# Fitting a minibinder to a bacterial CoA-binding protein

The site on this bacterial CoA-binding protein mixed exposed hydrophobic side chains with acidic and basic ones, spread over helices and loops. A binder had to cover the nonpolar patches without stranding nearby charges away from water.

Target sequence: MKPDDRTLHNILSQSKVIAVVGHSDKPDRTSYQIAQFLRSVGYTVYPVNPMVQEIDGQPSYANLKTVPEPIDIVNVFRRSEFLSEVVEEAIEVQARTVWAQLGVSDRTAALKAQQAGLNVIMDACLKVEYLRLGI

Starting minibinder, 86 residues: SARADVAVAEDDDGRPTAQFAADDADGRPLDARATAVFEDDENPDRVSVTVEVPGYAPGTVSLELFEFEPDGDRLALGTLELEPLQ

Here is the predicted structure of the unmutated complex.
Amino acid sequence: MKPDDRTLHNILSQSKVIAVVGHSDKPDRTSYQIAQFLRSVGYTVYPVNPMVQEIDGQPSYANLKTVPEPIDIVNVFRRSEFLSEVVEEAIEVQARTVWAQLGVSDRTAALKAQQAGLNVIMDACLKVEYLRLGI
Amino acid sequence: SARADVAVAEDDDGRPTAQFAADDADGRPLDARATAVFEDDENPDRVSVTVEVPGYAPGTVSLELFEFEPDGDRLALGTLELEPLQ
């Protein structure tokens, strides 16, 4: 599920702060690699993972509510069955976009986020979309 | 050389699905096709991804699927360089 390319381009170009939910502390894990790509292209990235205390000297946050600034994109590396829970938190903290990674989607969670006025992307790799759109 | 960046996950039926972006040496987007298959049907921890771009020799890369933490959905990421046909 994703909006058209013009809307995607606007989301990626205008966003600055990304919370990566499920961010690993292990460099060989894909959530870590995606987060490092996002940092390398200029986004501020907050790790959100209650199982991890610190990543490369940066604190990992237990949930979205503890992230210290407004979140533009919530990038989700969790099983699809946890998406509704993440979406509820994203709505509560007034995040602008929920972006579930390739292989991650839930129709009920998507409808909940859309009805709350959030941009919704699911089943798509943020890195691939960033590169494809020439941001 | 062209560069292709690929991501592979499993669909609801457990089959590999791929997304990709390909760019020429100047960073201009290229049309590409990507095909992902498991290398071993009985132990599907690795996928072979072939990327085809018109005007370039096909490239293939073997990628390992890694589970998300704290839960177990899997994703593979890779990069290929493709050489022009000459």
């Amino acid at each position: 599920m994703k909006p058209d390319d013009r809307t995607l381009h606007n989301i990626l170009s205008q966003s600055k702060v990304i919370a990566v939910v499920g961010h690993s502390d292990k460099p060989d894990r894909t959530s870590y690699q995606i987060a490092q790509f996002l940092r390398s292209v200029g986004y501020t990235v907050y790790p959100v993972n209650p199982m991890v205390q610190e990543i490369d000297g940066q604190p990992s946050y237990a949930n979205l509510k503890t992230v210290p600034e407004p979140i533009d994109i919530v990038n989700v590396f969790r099983r699809s069955e946890f998406l509704s829970e993440v979406v509820e938190e994203a709505i509560e903290v007034q995040a602008r976009t929920v972006w579930a990674q390739l292989g991650v989607s839930d129709r009920t969670a998507a409808l909940k986020a859309q009805q709350a006025g959030l941009n919704v992307i699911m089943d798509a790799c943020l890195k691939v979309e960033y590169l494809r759109l020439g941001i | 050389s062209a560069r292709a960046d690929v991501a592979v996950a499993e669909d609801d039926d457990g089959r590999p699905t791929a997304q990709f972006a390909a760019d020429d040496a100047d960073g201009r987007p290229l049309d590409a096709r990507a095909t992902a298959v498991f290398e071993d049907d009985e132990n599907p921890d690795r996928v072979s991804v072939t990327v085809e771009v018109p005007g370039y020799a096909p490239g293939t890369v073997s990628l390992e699927l890694f589970e998300f933490e704290p839960d177990g959905d899997r994703l593979a990421l890779g990069t290929l360089e493709l050489e022009p046909l000459q």

All structures here were predicted by computer, and all outcomes were scored from those predicted interfaces rather than measured. Every edit was to the binder, and each variant was compared with the parent, the best design up to that point.

## 1. Q19R, F20Y, D73E

Binder Q19, on strand 2, lay against target L102 and V128 and hydrogen-bonded to the C125 backbone. Its neighbor F20 only grazed target V128 and R132, while loop residue D73 skirted target R78–S80, G103 and V104.

The variant ranked worse and was dropped. It could not be placed reliably on the target. Arginine may have been too long for the space at position 19, but the three edits could not be separated.

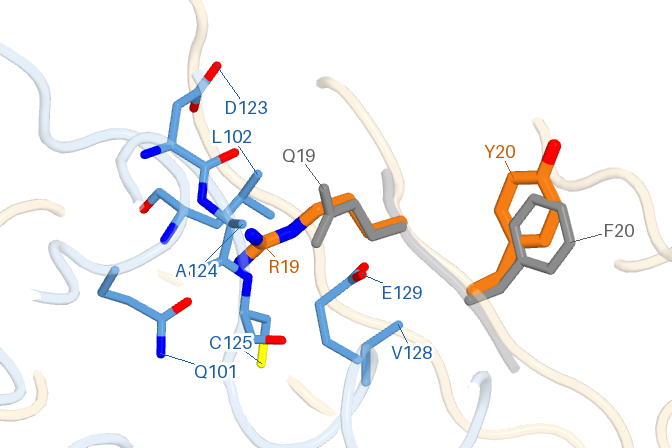
Q19R and F20Y overlaid on the parent's pose near target L102, C125 and V128, with old side chains gray, new ones orange and target residues blue. In every panel, a dashed line is a polar contact in that particular model; the text counts only contacts that most of the models share.

## 2. P44D

P44 sat in a binder loop with no consistent target contact. Computed binding went down with aspartate, so proline stayed. The variant's pose was uncertain, and the contacts did not explain the loss; proline may have helped hold the binder's own shape.

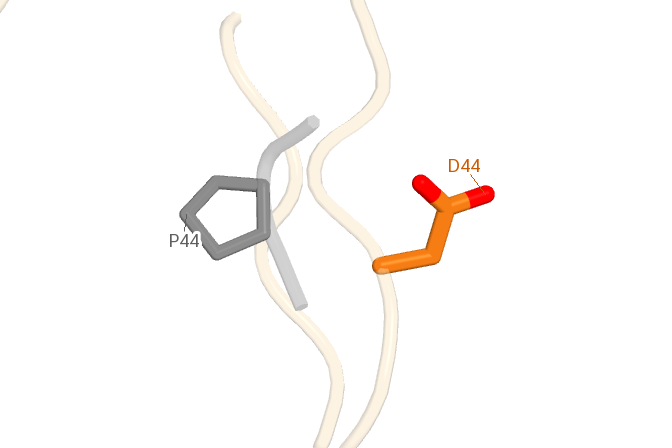
P44D overlaid on the parent's pose, with no target residue close enough to draw.

## 3. A7L, A21R

Binder A7, on strand 1, rested on target C125, and A21, on strand 2, met target L131 and R132.

The pair scored below the parent and was discarded. No dependable pose emerged. Either larger side chain might have pushed the strands off the target, and arginine would also have brought positive charge toward target R132.

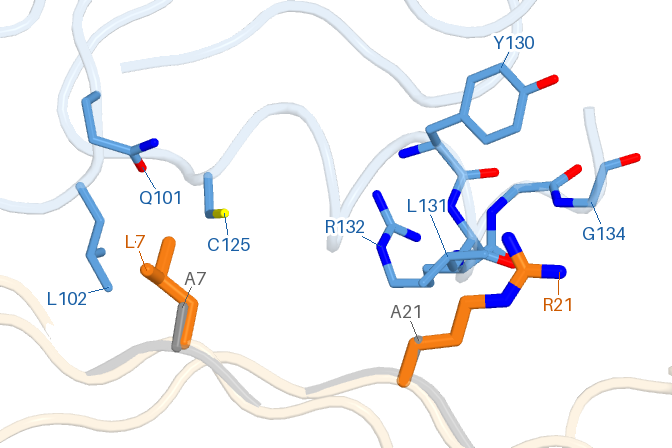
A7L and A21R overlaid on the parent's pose near target C125, L131 and R132.

## 4. F66P

The ring of binder loop residue F66 leaned on target D28 and R29. Proline was predicted to be harmful and was not kept. The model found no convincing placement. Proline both removes side-chain reach and restricts the backbone, which may have distorted this part of the loop.

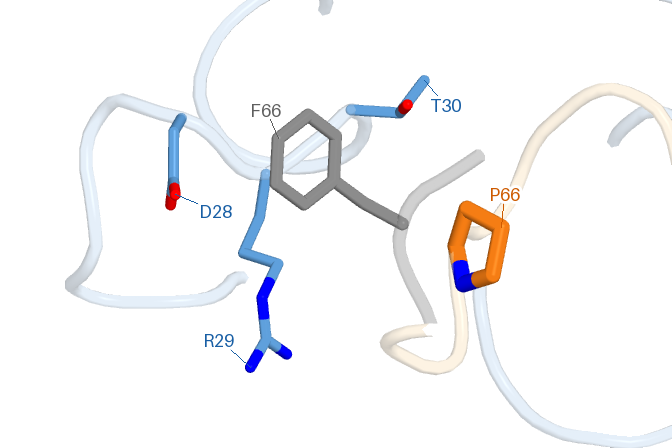
F66P beside target D28, R29 and T30.

## 5. F66E, E67Y, E69I

In the same binder loop, F66 contacted target D28 and R29, and E67 brushed target R29. Binder E69 hydrogen-bonded to target S24 and formed salt bridges with K26 and R29, though close to the like-charged D25.

This variant was less likely to bind, by the model, and the parent stood. Its new contacts were unresolved. Placing an acid beside target D28 and removing the salt bridges were both plausible costs.

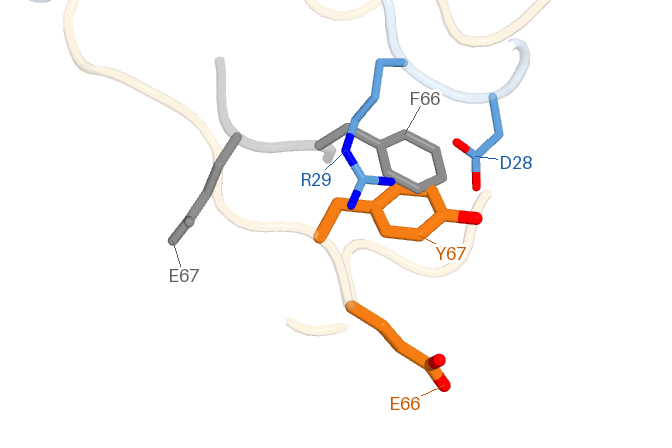
E67Y and F66E overlaid on the parent's pose beside target D28 and R29.

## 6. D73P

Binder loop residue D73 made only glancing contact with target R78–S80, G103 and V104. With proline there, the design ranked far better and became the parent.

P73 settled against target R79, G103 and V104. Binder E69 also gained packing against target R78 and R79, plus a hydrogen bond to the R79 backbone. Proline probably stiffened the loop in a useful shape, while offering a nonpolar ring in place of a charge that is costly to bury.

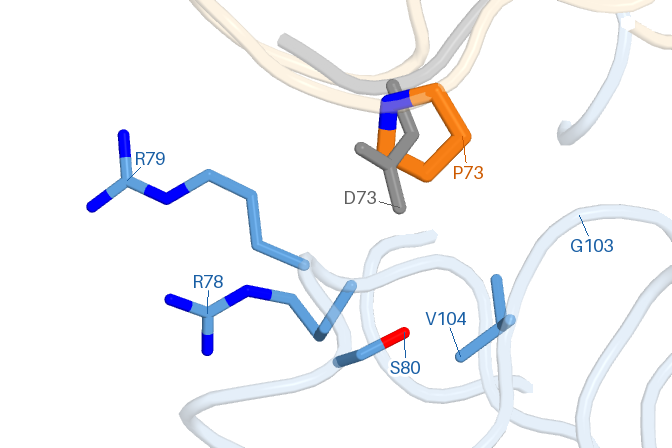
D73P among target R78, R79, G103 and V104.

## 7. V6W, F68Y

Binder V6, on strand 1, just reached target V128, while loop residue F68 nestled against target F77, Q101 and V104.

Computed binding went down sharply, and neither edit was kept. W6 still only grazed target V128, and Y68 now met target R29, T30, S31 and F77. The pose shifted, and binder E69 lost its packing and salt bridge with target R78 and its hydrogen bond to R79. The added hydroxyl may have fitted poorly where phenylalanine had sat, although tryptophan could also have contributed.

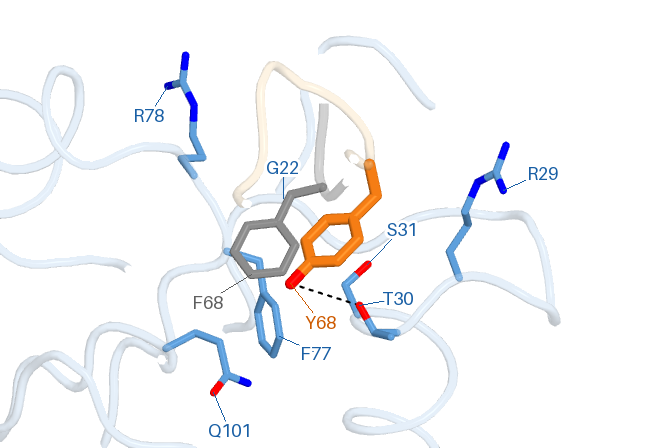
F68Y near target R29, T30, S31, F77 and Q101.

## 8. D5P, L75G, L77I

Binder D5, on strand 1, touched target L131. On binder strand 6, L75 covered target T30, Q101 and L102, and L77 met target T30 and I34.

The combination ranked worse and was set aside. P5 reached target K127, V128 and L131, and I77 added target Q33 and K127, but G75 kept only a faint contact with target T30. Despite some gains elsewhere, binder A21 lost target L131 and binder P73 lost target G103. Removing the leucine at 75 probably left a gap and loosened the strand.

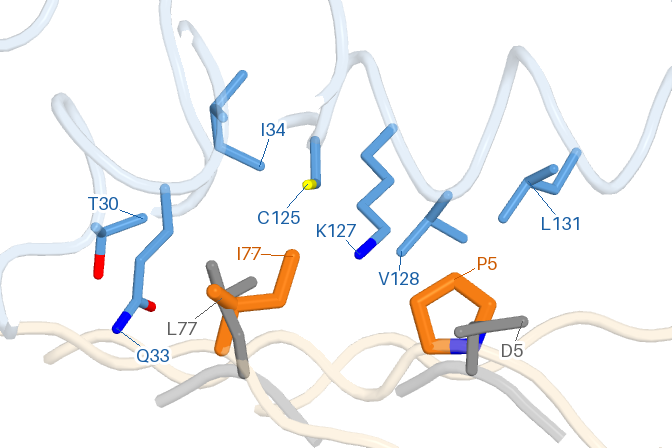
L77I and D5P near target T30, I34, K127 and L131.

## 9. T17R, F66K

Binder T17, on strand 2, had no regular partner on the target. In this parent, F66 only skimmed target D28, R29 and T30.

The variant scored above the parent, and both edits were carried forward. R17 formed a salt bridge with target D123, and K66 formed one with target D28. Long basic side chains apparently suited these acidic spots, though neither edit was tested alone.

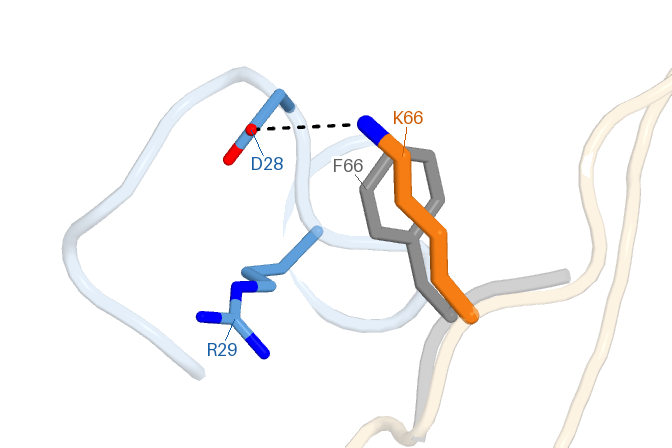
F66K beside target D28 and R29.

## 10. F20A, P29V, F68R

Binder F20 lay at the fringe of target V128 and R132, and loop residue P29 hardly reached target R132. Binder F68 sat against target F77, R78 and V104.

Together the edits were predicted to be helpful, and this became the parent. V29 rested against target R132, A20 remained marginal, and R68 had no lasting contact. Binder D5 gained a salt bridge to target K127, D12 a hydrogen bond to target S80, and R17 contact with target L102, while binder E69 let go of target R78 and the R79 backbone. The benefit seemed to come from a broad resettling of the interface.

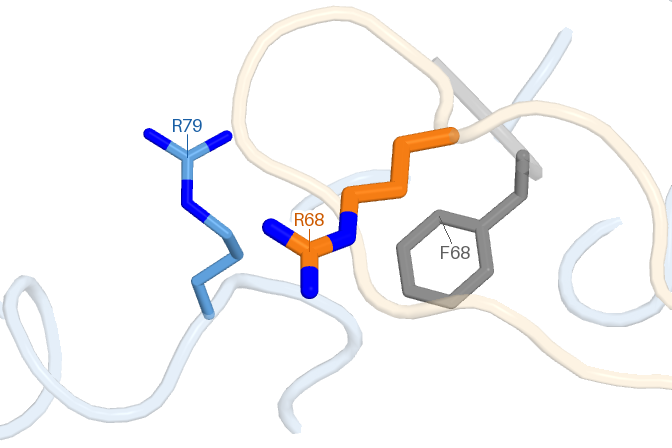
F68R near target R79, with the old binder overlaid on the new pose.

## 11. D11Y, V29Y

Binder D11, on strand 1, lightly touched target G103, and V29 lay against target R132. The two tyrosines scored below the parent and were dropped.

Y11 spread over target L102, G103 and D123, hydrogen-bonding to D123 and the G103 backbone, while Y29 stayed on target R132. However, binder R17 lost target L102 and D123, and binder D12 lost target S80. Y11 seemed to compete with the arginine, so its new contacts may have displaced more useful ones.

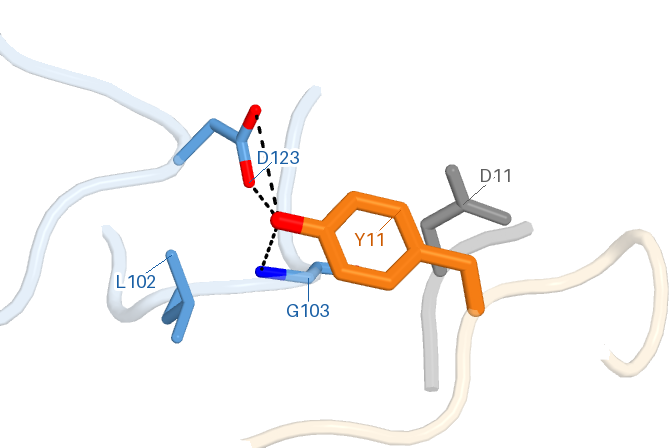
D11Y beside target L102, G103 and D123.

## 12. R17N, A18V, A21E

Along binder strand 2, R17 lay on target L102 and paired with D123, A18 grazed target L102, and A21 met target L131 and R132.

This variant ranked far worse, leaving the parent in place. N17 hydrogen-bonded to target D123 but lacked the salt bridge and the L102 contact. V18 and E21 kept their predecessors' partners. Losing arginine's reach and charge was a likely cost, as was pressing glutamate against target L131.

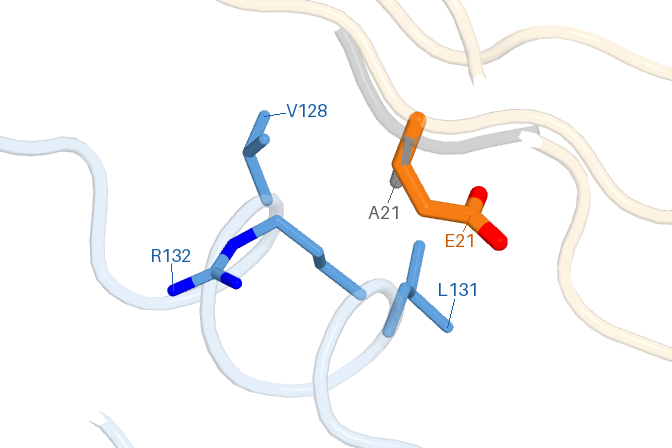
A21E near target V128, L131 and R132.

## 13. E10Q, R17F, L75T

Binder E10, on strand 1, brushed target G103. R17 engaged target L102 and D123, and L75 now lay against target T30, F77 and Q101.

By the model, the variant was far less likely to bind, and it was discarded. Q10 stayed peripheral, and F17 covered target L102, G103 and D123 without pairing with the acid. T75 contacted target T30, adding a hydrogen bond from its own backbone, but lost F77 and Q101. Binder D12 also lost target S80. The missing salt bridge and reduced packing at 75 could each have mattered.

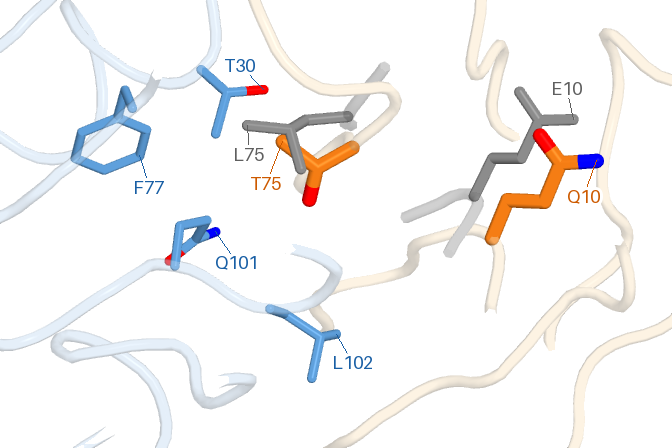
L75T and E10Q, shown with target T30, F77, Q101 and L102.

## 14. R17H, Q19W, L75M

Binder R17 spanned target L102 and D123, and L75 touched target T30, F77 and Q101. Binder Q19 fitted against target L102 and V128, hydrogen-bonding to E129 and the C125 backbone.

The set was predicted to be very harmful and was not kept. No trustworthy pose was obtained. Histidine, shorter and mostly neutral, probably replaced arginine poorly, and tryptophan may have crowded position 19. Methionine's share was unknown.

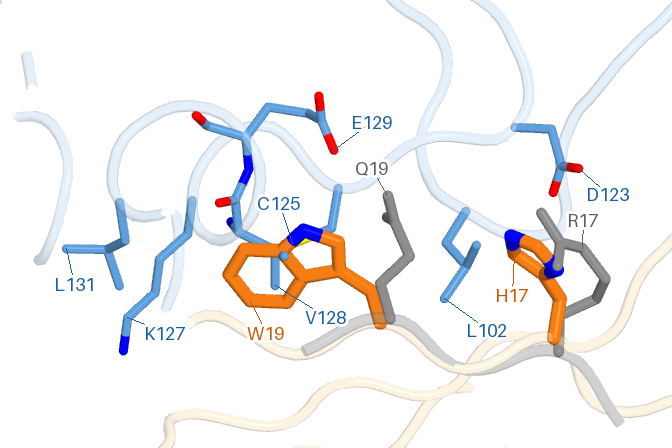
Q19W and R17H overlaid on the parent's pose near target L102, D123, C125 and V128.

## 15. Q19F, E69K

Binder Q19 contacted target L102, C125, V128 and E129, whereas E69 by now only brushed target S24.

The variant scored far below the parent and was dropped, with its placement unresolved. A bulky residue at 19 had again accompanied a loss, suggesting limited room, but the charge reversal at 69 could not be excluded.

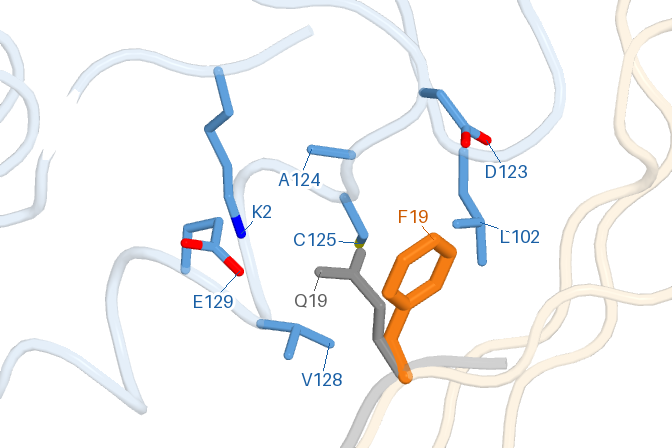
Q19F overlaid on the parent's pose near target L102, C125, V128 and E129.

## 16. D5R, Q19D

Binder D5 formed a salt bridge with target K127 and touched L131. Q19 had its packing on target L102 and V128 and its hydrogen bonds to C125 and E129.

Computed binding was about unchanged, and the parent was retained. R5 kept only target L131, while D19 kept target V128 and sat near the like-charged E129. The contacts did not explain this tolerance. Size at 19 may have mattered more than the hydrogen bonds, unless the edits offset each other.

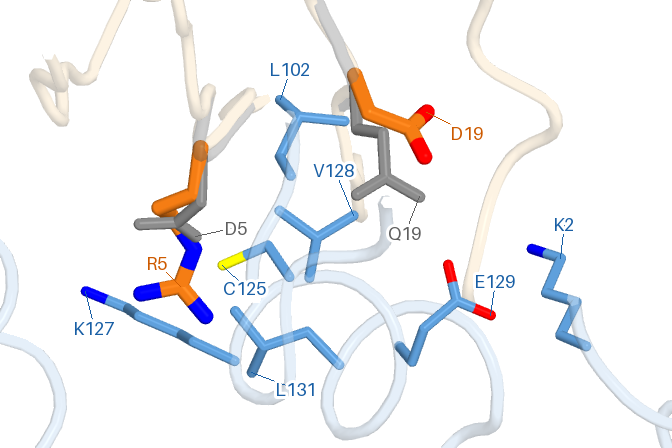
Q19D and D5R near target K127, V128, E129 and L131.

## 17. D5E, D12M, R68K

Binder D5 engaged target K127 and L131, loop residue D12 hydrogen-bonded to target S80, and R68 had no stable partner.

These edits were predicted to be harmless, ranking about level with the parent, and were not carried forward. E5 preserved both contacts, M12 only skimmed target S80, G103 and S105, and K68 grazed target R79. Two edits conserved charge, and the lost hydrogen bond was probably worth little.

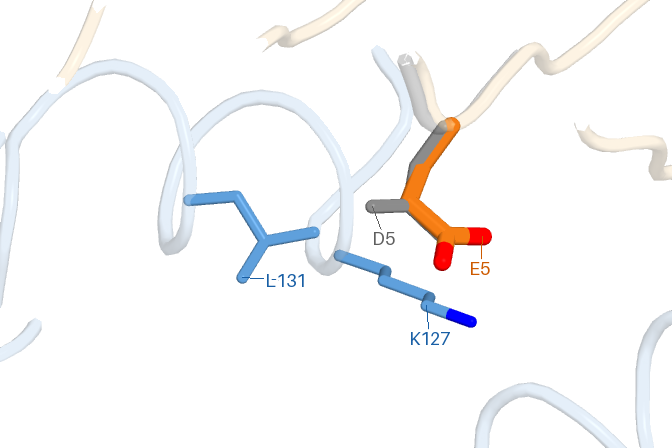
D5E beside target K127 and L131.

## The resulting design

Variant 10 was the best overall. It carried T17R, F20A, P29V, F66K, F68R and D73P, ranked far better than the start, and had a confidently predicted interface.

Final sequence: SARADVAVAEDDDGRPRAQAAADDADGRVLDARATAVFEDDENPDRVSVTVEVPGYAPGTVSLELKEREPDGPRLALGTLELEPLQ

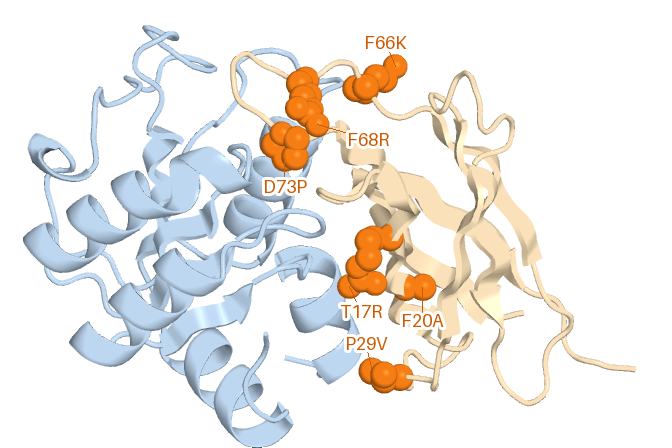
The whole final complex, with the target pale blue, the binder pale orange and side chains that differ from the start as orange spheres.

## What this target wanted from a binder

The predictions favored proline at binder position 73, which ended up against target F77, R78 and V104 and was the only gain traced to a single edit. They also favored designs with arginine at 17, reaching across target L102 to D123, and leucine at 75, covering target T30, F77 and Q101, though that evidence came from combined edits.

Small binder residues A7, A9 and A21 lay against target C125, L102 and L131 respectively, with Q19 supplying hydrogen bonds nearby. Nonpolar V29 and L77 extended the packing to target R132 and I34. Binder D71 paired with target R78 and R79 but was never varied, and the K66 salt bridge did not persist in the final interface. Binder positions 5 and 12 tolerated some change, and 68 did not need an aromatic ring.

The predictions disfavored proline at binder position 66 and aspartate at 44. They also went against combinations that enlarged 7, 19 or 21, shortened 75, replaced R17, or put tyrosine at 11 or 68. Added contacts were no guarantee of better computed binding when existing ones were lost in exchange.